# Mutations in an antibody Fv directed at a PilZ domain-containing protein

The target was a PilZ domain-containing protein from unclassified Betaproteobacteria, possibly a single domain of it: MRNRELRGEARISVRQRGTLKAEIDWFPCLIQDMSGSGFLVLCSREVVVGQVLDFRCELFPGKRLECKIEVRHVSDAGVGTRIVEIDQRGADLCQLYLQEQYSERLNRSG

The starting Fv, with its heavy chain (HC) and light chain (LC) each numbered sequentially, was: VH: EVQLLESGGGLVQPGGSLRLSCAASGFLLEAYVMSWVRQAPGKGLEWVSAINGDGDKTYYADSVKGRFTISRDNSKNTLYLQMNSLRDEDTAVYYCAKATILQGELILTDWGQGTLVTVSS VL: DIQMTQSPSSLSASVGDRVTITCQASQDIDDLLNWYQQRPGKAPKLLIFEADSLHTGVPSRFSGSGSGTDFTFTISSLQPEDIATYYCQQNYDIPLTFGQGTKLEIK

Predicted complex (target, then binder):
Amino acid sequence: MRNRELRGEARISVRQRGTLKAEIDWFPCLIQDMSGSGFLVLCSREVVVGQVLDFRCELFPGKRLECKIEVRHVSDAGVGTRIVEIDQRGADLCQLYLQEQYSERLNRSG
Amino acid sequence: EVQLLESGGGLVQPGGSLRLSCAASGFLLEAYVMSWVRQAPGKGLEWVSAINGDGDKTYYADSVKGRFTISRDNSKNTLYLQMNSLRDEDTAVYYCAKATILQGELILTDWGQGTLVTVSS
Amino acid sequence: DIQMTQSPSSLSASVGDRVTITCQASQDIDDLLNWYQQRPGKAPKLLIFEADSLHTGVPSRFSGSGSGTDFTFTISSLQPEDIATYYCQQNYDIPLTFGQGTKLEIK
């Protein structure tokens, strides 16, 4: 049995709204994919590889994730990012969300 | 601060039973797959058991299957290992380990200090 | 079960030396290979996951490489605090399995 089967998806498709901050400006983004280590986002603001952004997303009603992400690649599919700073509350929220999304997909596909 | 604290180890005779506890603090236990890993004195590491976040799926090494039961009480932020029908070869330090999803894989990122179980006549 | 074989079983090196440890899996495990450090009397500590990804807070003198069945762990410049036993671990299938360990000592 694969060890990964005890987890959620490596990248799961989400369609969640978030916000990013570069220096002083907040701007909206759409979260396309999520993993335990990063996000694939779409945003209209131009970003560059190596840039560090503040990130916010309400993963559960009334429970907001806040972390810092680094831009790893930019393509037509979106902006690939890596989490570079997260507190434990945020880390727990991400992990719980991933587990719930994996369980929902298995139940629906069954 | 993430902390895992194992307890319940001790000296027991072959055929006896022990219940290990792992008290988690600084993180929400239910968000993680949890594992037990053991190490016989002077030997390497052996994976023993794992349990998913809500506790409805459990997994065991063949060497302990049918004798050990992993469980969790998420309301107490505590992981358990019930060990029955203990044998000399179960003598080891037992570690509680937290599995984190990193880059899509379950990685044992945090370990407790361990609790010693000695099975001896 | 996937068997993991480490080489060497023990080694001695001087401070500042480059140290290399190898690990071989009994089957292809992609890059799903982790490295742990265990200091005497302490719990294992994750250093590297997925063959080459450095865990948060781990010094950059530690590195890893490989895929498939053959993996390498390197300390670029050995420090006194690196005295430990090092384990590889395949993360591909349960049961998770570990190499037998490599005991590292300073000359």
């Amino acid at each position: 049995m694969r060890n990964r089967e005890l987890r959620g998806e490596a990248r799961i498709s989400v369609r969640q709204r978030g916000t990013l901050k570069a220096e002083i400006d907040w701007f909206p983004c759409l979260i396309q994919d999520m993993s335990g280590s990063g996000f694939l986002v779409l945003c209209s603001r131009e970003v560059v590889v190596g840039q560090v952004l503040d990130f916010r997303c309400e993963l559960f009603p009334g429970k907001r994730l806040e972390c810092k992400i680094e831009v790893r690649h930019v393509s037509d599919a979106g902006v690939g990012t890596r989490i570079v700073e997260i507190d434990q509350r945020g880390a727990d929220l991400c992990q719980l969300y991933l587990q719930e999304q994996y369980s929902e997909r298995l139940n629906r596909s069954g | 601060e993430v902390q895992l604290l194992e307890s319940g180890g001790g000296l027991v005779q072959p055929g006896g039973s022990l219940r290990l506890s792992c008290a988690a603090s600084g993180f929400l236990l239910e968000a993680y797959v949890m594992s037990w890993v053991r190490q016989a004195p002077g030997k390497g590491l052996e994976w023993v058991s794992a349990i998913n976040g809500d506790g409805d799926k459990t997994y065991y090494a063949d060497s302990v299957k049918g004798r050990f039961t992993i469980s969790r009480d998420n309301s107490k932020n505590t992981l358990y290992l019930q060990m029955n029908s203990l044998r000399d070869e179960d003598t080891a330090v037992y570690y509680c380990a937290k599995a984190t999803i990193l880059q899509g894989e379950l990685i044992l990122t945090d370990w407790g200090q361990g609790t010693l179980v000695t099975v001896s006549s | 079960d996937i068997q993991m074989t480490q080489s060497p079983s023990s080694l001695s090196a001087s401070v500042g030396d480059r140290v290399t440890i190898t690990c071989q899996a009994s089957q292809d495990i992609d890059d799903l290979l982790n490295w742990y450090q265990q200091r005497p009397g302490k719990a294992p500590k994750l250093l590297i996951f997925e063959a080459d990804s450095l865990h948060t807070g781990v010094p950059s003198r530690f590195s890893g490489s490989g895929s498939g069945t053959d993996f390498t762990f390197t300390i670029s410049s050995l420090q006194p605090e690196d005295i430990a036993t090092y384990y590889c671990q395949q993360n591909y299938d349960i049961p998770l399995t570990f190499g037998q360990g490599t005991k590292l000592e300073i000359k």

All structures and binding outcomes described here were computed, and none was measured in an assay.

## CDR-L3 and the target's N-terminus

The LC Y92E variant was predicted to bind about as tightly as the starting Fv. In CDR-L3, Tyr92 had packed against target Arg2. Glutamate formed a salt bridge there instead and kept the backbone hydrogen bond to target Asn3, but LC Asp93 lost its hydrogen bond to the Arg2 backbone. These changes may have cancelled, and the starting Fv remained the working design.

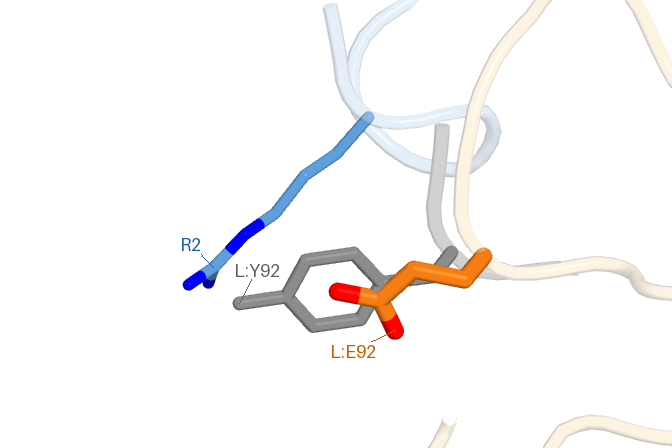
LC Y92E beside target Arg2, with the old side chain in gray, the new one in orange and the target in blue. Here and below, any dashes link polar atoms that lie close in one sampled model; a bond that most other predictions lack is treated as absent in the text.

## CDR-H1 and the C-terminal helical segment

HC Y32L was predicted to make the Fv a looser binder and was not kept. Tyr32 had hydrogen-bonded to target Gln88 and Asp92 while resting against Asp92 and Gln95. The variant could not be placed reliably on the target, so its contacts were unknown. Leucine has neither a ring nor a hydroxyl, and either absence could have mattered.

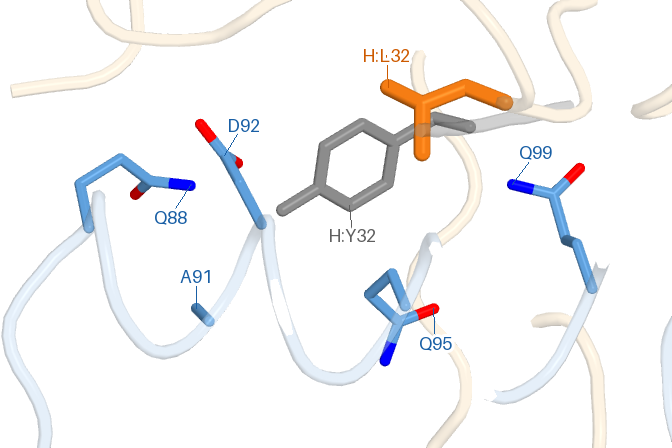
HC Y32L laid onto the earlier design's pose, near target Gln88, Asp92 and Gln95.

For HC V33F + LC L32D, the computed result was a gain in affinity. HC Val33 had touched target Leu6, whereas Phe33, in a shifted pose, lay against target Gln99 and Tyr102. HC Ile101 also gained contact with Gln99, and HC Leu106 with Tyr102. In exchange, HC Tyr59 left target Leu6, Ile101 left target Arg7, and HC Tyr32 lost its bond to Gln88.

A broad aromatic ring plausibly suited this helical surface, drawing the interface away from the N-terminus. Position 32 of CDR-L1 made no lasting contact before or after, although the paired mutations could not be credited separately. Both entered the working design.

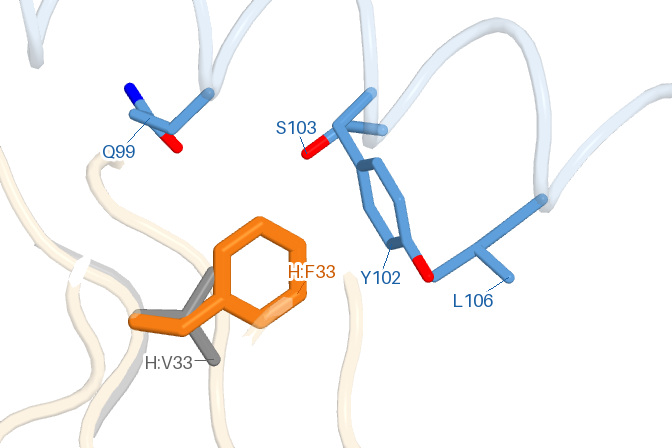
HC V33F with the old binder laid onto the new pose, near target Gln99, Tyr102, Ser103 and Leu106.

## CDR-H3 and its surroundings

Relative to this working design, HC L28T + HC E105R did not appreciably alter the predicted association. Thr28 in CDR-H1 kept the leucine's packing and backbone bond to target Asp92 and added a further hydrogen bond to it. In CDR-H3, Glu105 had bonded to target Tyr102; arginine instead reached the backbone of target Gly8 and lay against the like-charged target Arg4. HC Ala31 also lost contact with target Gln95. Repulsion may have offset the new bonds, and neither mutation was retained.

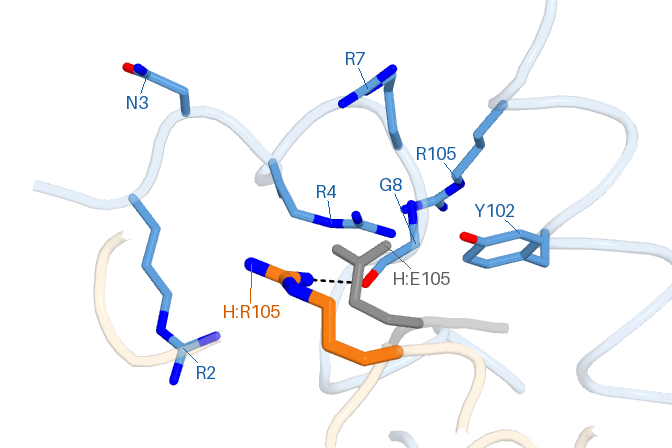
HC E105R among target Arg4, Arg7, Gly8 and Tyr102.

The predicted verdict on HC I101N was a large loss. Ile101 had packed against target Leu98, Gln99 and Tyr102, with its backbone bonded to Gln95, but asparagine only grazed Gln95. The pose moved, HC Phe33 parted from Gln99 and Tyr102, and HC Gly53 lost its bond to Gln99. New contacts, including some with target Gln88, evidently did not compensate. A polar amide seemed poorly suited to this largely nonpolar patch, and isoleucine was kept.

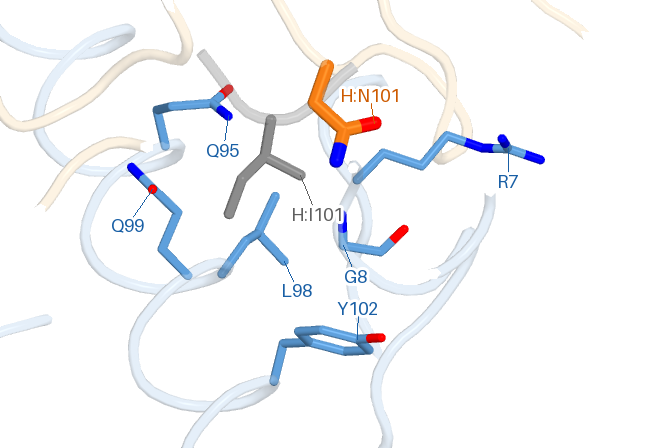
HC I101N near target Gln95, Leu98, Gln99 and Tyr102.

## Returning to CDR-L3 and CDR-H1

When LC Y92E was tried on the current working design, the two were predicted to bind about equally. By now neither tyrosine nor glutamate held a consistent contact with the target. The position appeared to have dropped out of the interface, and the mutation was again left aside.

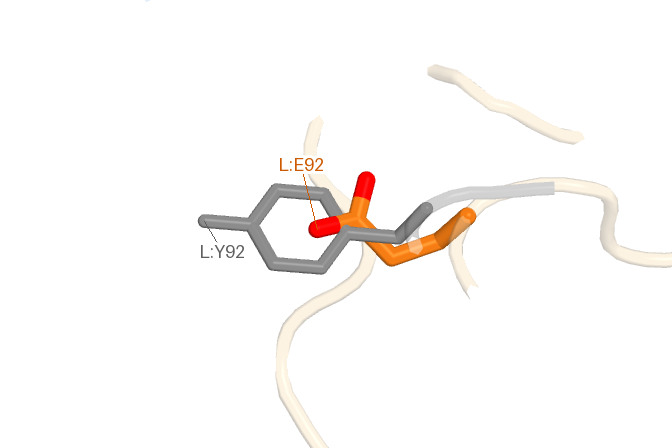
LC Y92E, with no target residue close enough to be drawn.

The HC F33M variant was predicted to bind less tightly than the working design. Methionine gave up the ring's contacts with target Gln99 and Tyr102 and settled against Leu6, as valine had. The pose shifted, restoring the HC Tyr59 contact with Leu6 while separating HC Ile101 from Gln99 and HC Leu106 from Tyr102. Because LC Asp32 was still present, this comparison showed that Phe33 mattered in its own right, probably through its flat ring rather than hydrophobicity alone. Phenylalanine stayed.

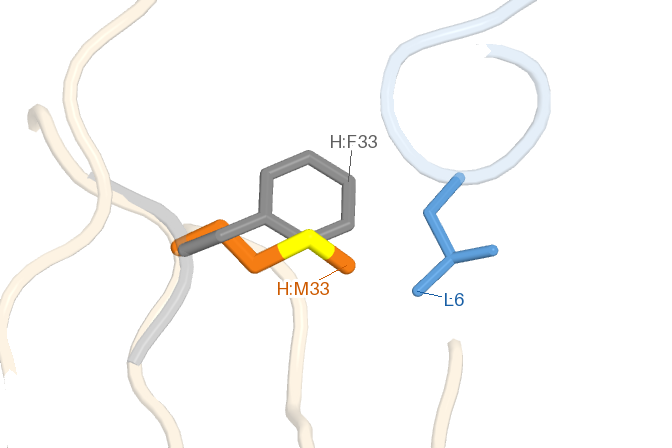
HC F33M with the old binder laid onto the new pose, beside target Leu6.

## The margins of the interface

HC F27Y + LC E50R was expected to make a looser binder and was not adopted. Tyr27 in CDR-H1 rested on target Gln88 just as phenylalanine had. In CDR-L2, Glu50 had made no stable contact, and arginine merely brushed target Arg4. HC Glu30 gained a backbone bond to target Gln99, while HC Ala31 lost Gln95. Charge reversal near the arginine-rich N-terminus might have been unfavorable, but the contacts did not establish which mutation was responsible.

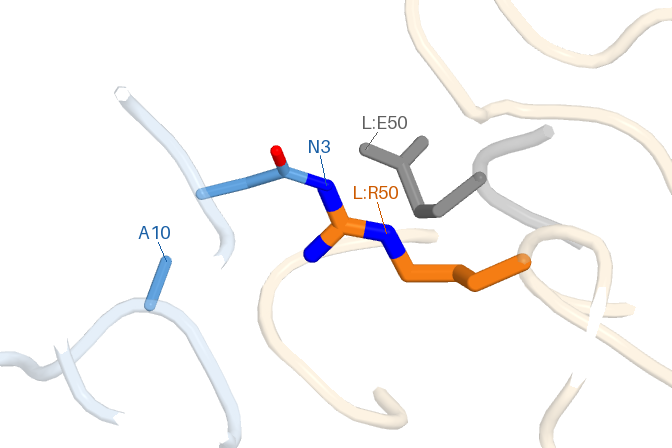
LC E50R near target Asn3 and Ala10.

For HC Y59N + LC D28E, the prediction was no real difference in affinity. Tyr59 in CDR-H2 had only skimmed target Leu106, and asparagine made no persistent contact. Position 28 of CDR-L1 stayed clear of the target with either acid. Hydrogen bonds appeared from the HC Glu30 backbone to target Gln99 and from HC Tyr32 to Gln88, without evident benefit. The working design was unchanged.

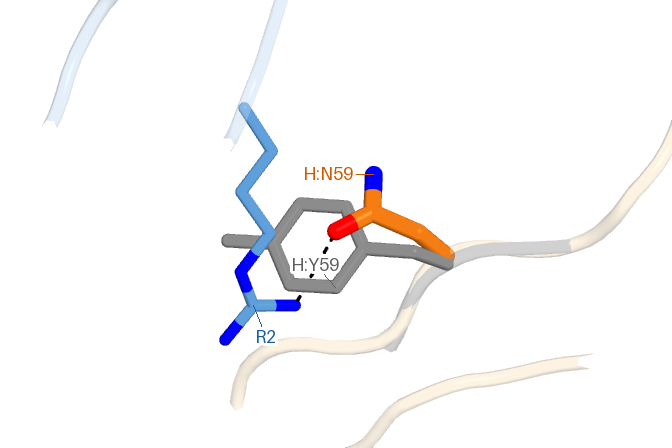
HC Y59N with the old binder laid onto the new pose, shown with target Arg2.

## The heavy-chain loops around Asp92 and Tyr102

Relative to the working design, HC Y32D + HC G104H greatly weakened the predicted association, and the pair was discarded. No dependable pose emerged. Aspartate removed the ring that had rested on target Asp92 and Gln95, and would have brought a negative charge toward Asp92. Gly104 in CDR-H3 had lain at the edge of contact with target Ala10, Tyr102 and Arg105, where histidine might have been too bulky. Either mutation could have caused the loss.

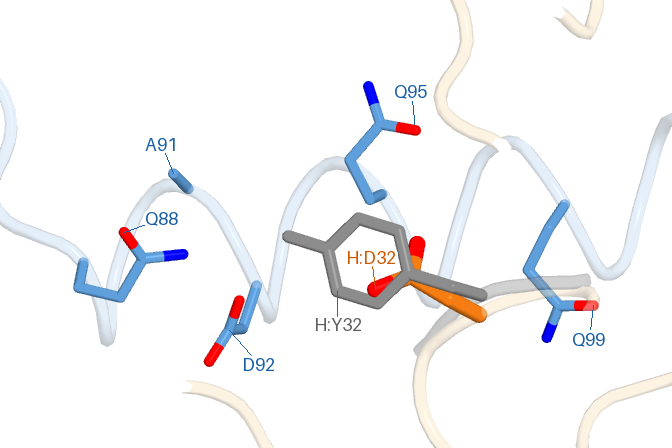
HC Y32D laid onto the earlier design's pose, near target Gln88, Asp92 and Gln95.

The computed verdict on HC Y32F + HC L106Q was a large loss. Phe32 still lay against target Gln95 but, lacking the hydroxyl, neither bonded to Asp92 nor packed on it. Gln106 in CDR-H3 kept the leucine's contact with target Tyr102, though with a more polar side chain. In the altered pose, HC Tyr59 reached target Leu106 and Asn107, while HC Ile101 lost Gln99. The result was consistent with a role for the Tyr32 hydroxyl, but L106Q may have contributed. Neither was carried forward.

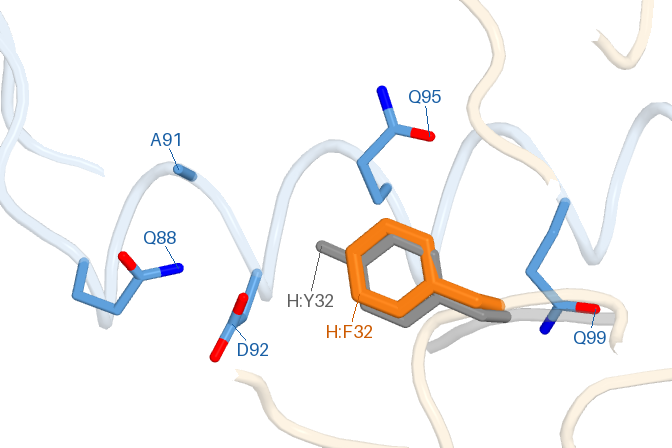
HC Y32F near target Gln88, Asp92, Gln95 and Gln99.

Set against the working design, the HC A31H variant was predicted to bind far more weakly. Ala31 in CDR-H1 had nestled against target Asp92, Gln95 and Leu96. Histidine kept Asp92 and Leu96 and even bonded to the Asp92 backbone, while HC Tyr32, Phe33 and Ala99 gained contacts with target Gln99. However, HC Leu28 lost both its packing and its backbone bond to Asp92, and HC Gly53 lost its bond to Gln99. The larger side chain probably pushed the neighboring part of the loop off the helix, so alanine was retained.

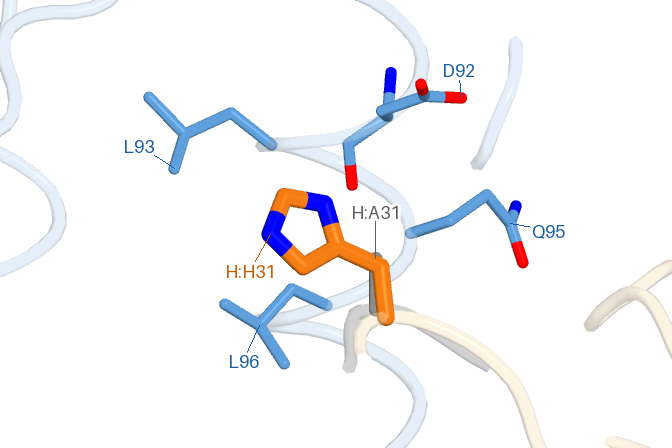
HC A31H beside target Asp92, Leu93, Gln95 and Leu96.

## Acidic residues near the N-terminus

The LC D31S variant was predicted to bind about as tightly as the working design and was not taken up. Neither side chain at this CDR-L1 position engaged the target steadily. Neighboring LC Asp32 formed a salt bridge with target Arg7, but this peripheral pairing seemed to add little.

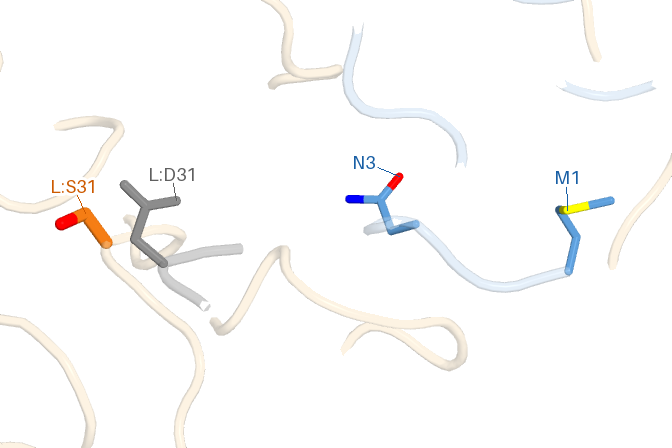
LC D31S shown with target Met1 and Asn3.

HC E105D was expected to make the binder neither tighter nor looser. The shorter acid lost the hydrogen bond to target Tyr102 and made only glancing contact with Arg7. Together with the earlier arginine variant, this suggested that the bond was dispensable. Glutamate remained.

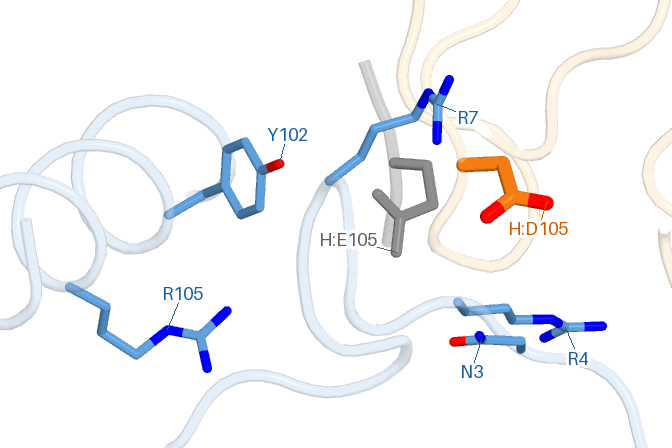
HC E105D near target Arg4, Arg7 and Tyr102.

## The surface around Leu96 and Gln99

For HC G53L, the computed result was a gain in affinity. Gly53 in CDR-H2 had offered only a backbone bond to target Gln99, which leucine exchanged for packing against Gln99 and Glu100. HC Ala31 lost Gln95, but HC Tyr32 now packed on Gln99, and the backbones of HC Phe33 and Ala99 bonded to it.

Leucine probably filled vacant space along the aliphatic portions of the two polar target side chains. The same additional Gln99 contacts had appeared with A31H, but here HC Leu28 kept its hold on Asp92. The mutation joined the working design.

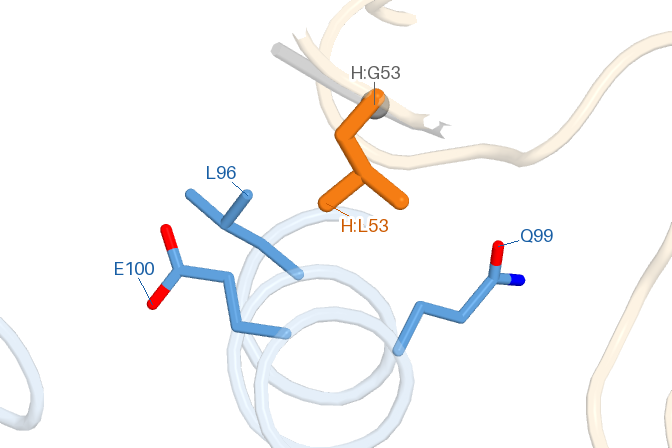
HC G53L beside target Leu96, Gln99 and Glu100.

Relative to that design, HC A31N sharply weakened the predicted association and was dropped. Asparagine kept the alanine's contact with target Leu96 but not with Asp92. HC Leu28 again came away from Asp92, and HC Phe27 from Gln88, losses that a salt bridge between LC Asp32 and target Arg7 did not offset. As with histidine, a larger, more polar residue seemed to unseat the start of CDR-H1.

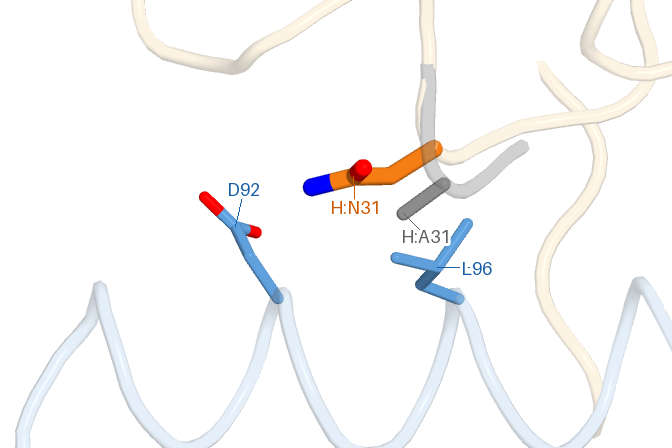
HC A31N beside target Asp92 and Leu96.

## What the target favored

The best design carried HC V33F + HC G53L + LC L32D and was predicted to bind far more tightly than the starting Fv. Its sequence was: VH: EVQLLESGGGLVQPGGSLRLSCAASGFLLEAYFMSWVRQAPGKGLEWVSAINLDGDKTYYADSVKGRFTISRDNSKNTLYLQMNSLRDEDTAVYYCAKATILQGELILTDWGQGTLVTVSS VL: DIQMTQSPSSLSASVGDRVTITCQASQDIDDDLNWYQQRPGKAPKLLIFEADSLHTGVPSRFSGSGSGTDFTFTISSLQPEDIATYYCQQNYDIPLTFGQGTKLEIK

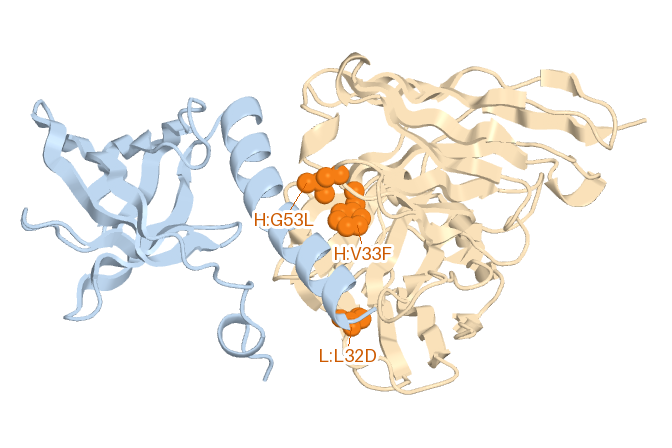
The final complex, with the target in pale blue, the binder in pale orange and the side chains that differ from the start as orange spheres.

The confidently modelled final interface was carried by the heavy chain, which followed the target's helical surface from Gln88 to Asn107 and converged on Gln99. The predictions favored an aromatic ring at HC 33 against target Gln99 and Tyr102, a hydrophobic isoleucine at HC 101 beside Leu98, and leucine at HC 53 over Gln99 and Glu100. Around target Asp92, they favored tyrosine at HC 32, a small alanine at HC 31, and an undisturbed backbone bond from HC 28.

They disfavored larger polar residues at HC 31, a polar one at HC 101, and the tested replacements for Tyr32 and Phe33. HC Phe27, Gly104 and Leu106 and LC Glu50 were altered only in unfavorable pairs, so their individual requirements remained uncertain. Extra salt bridges to the target's N-terminus brought no predicted benefit. The modelled gains came with closer packing around Gln99 while CDR-H1 stayed seated on Asp92.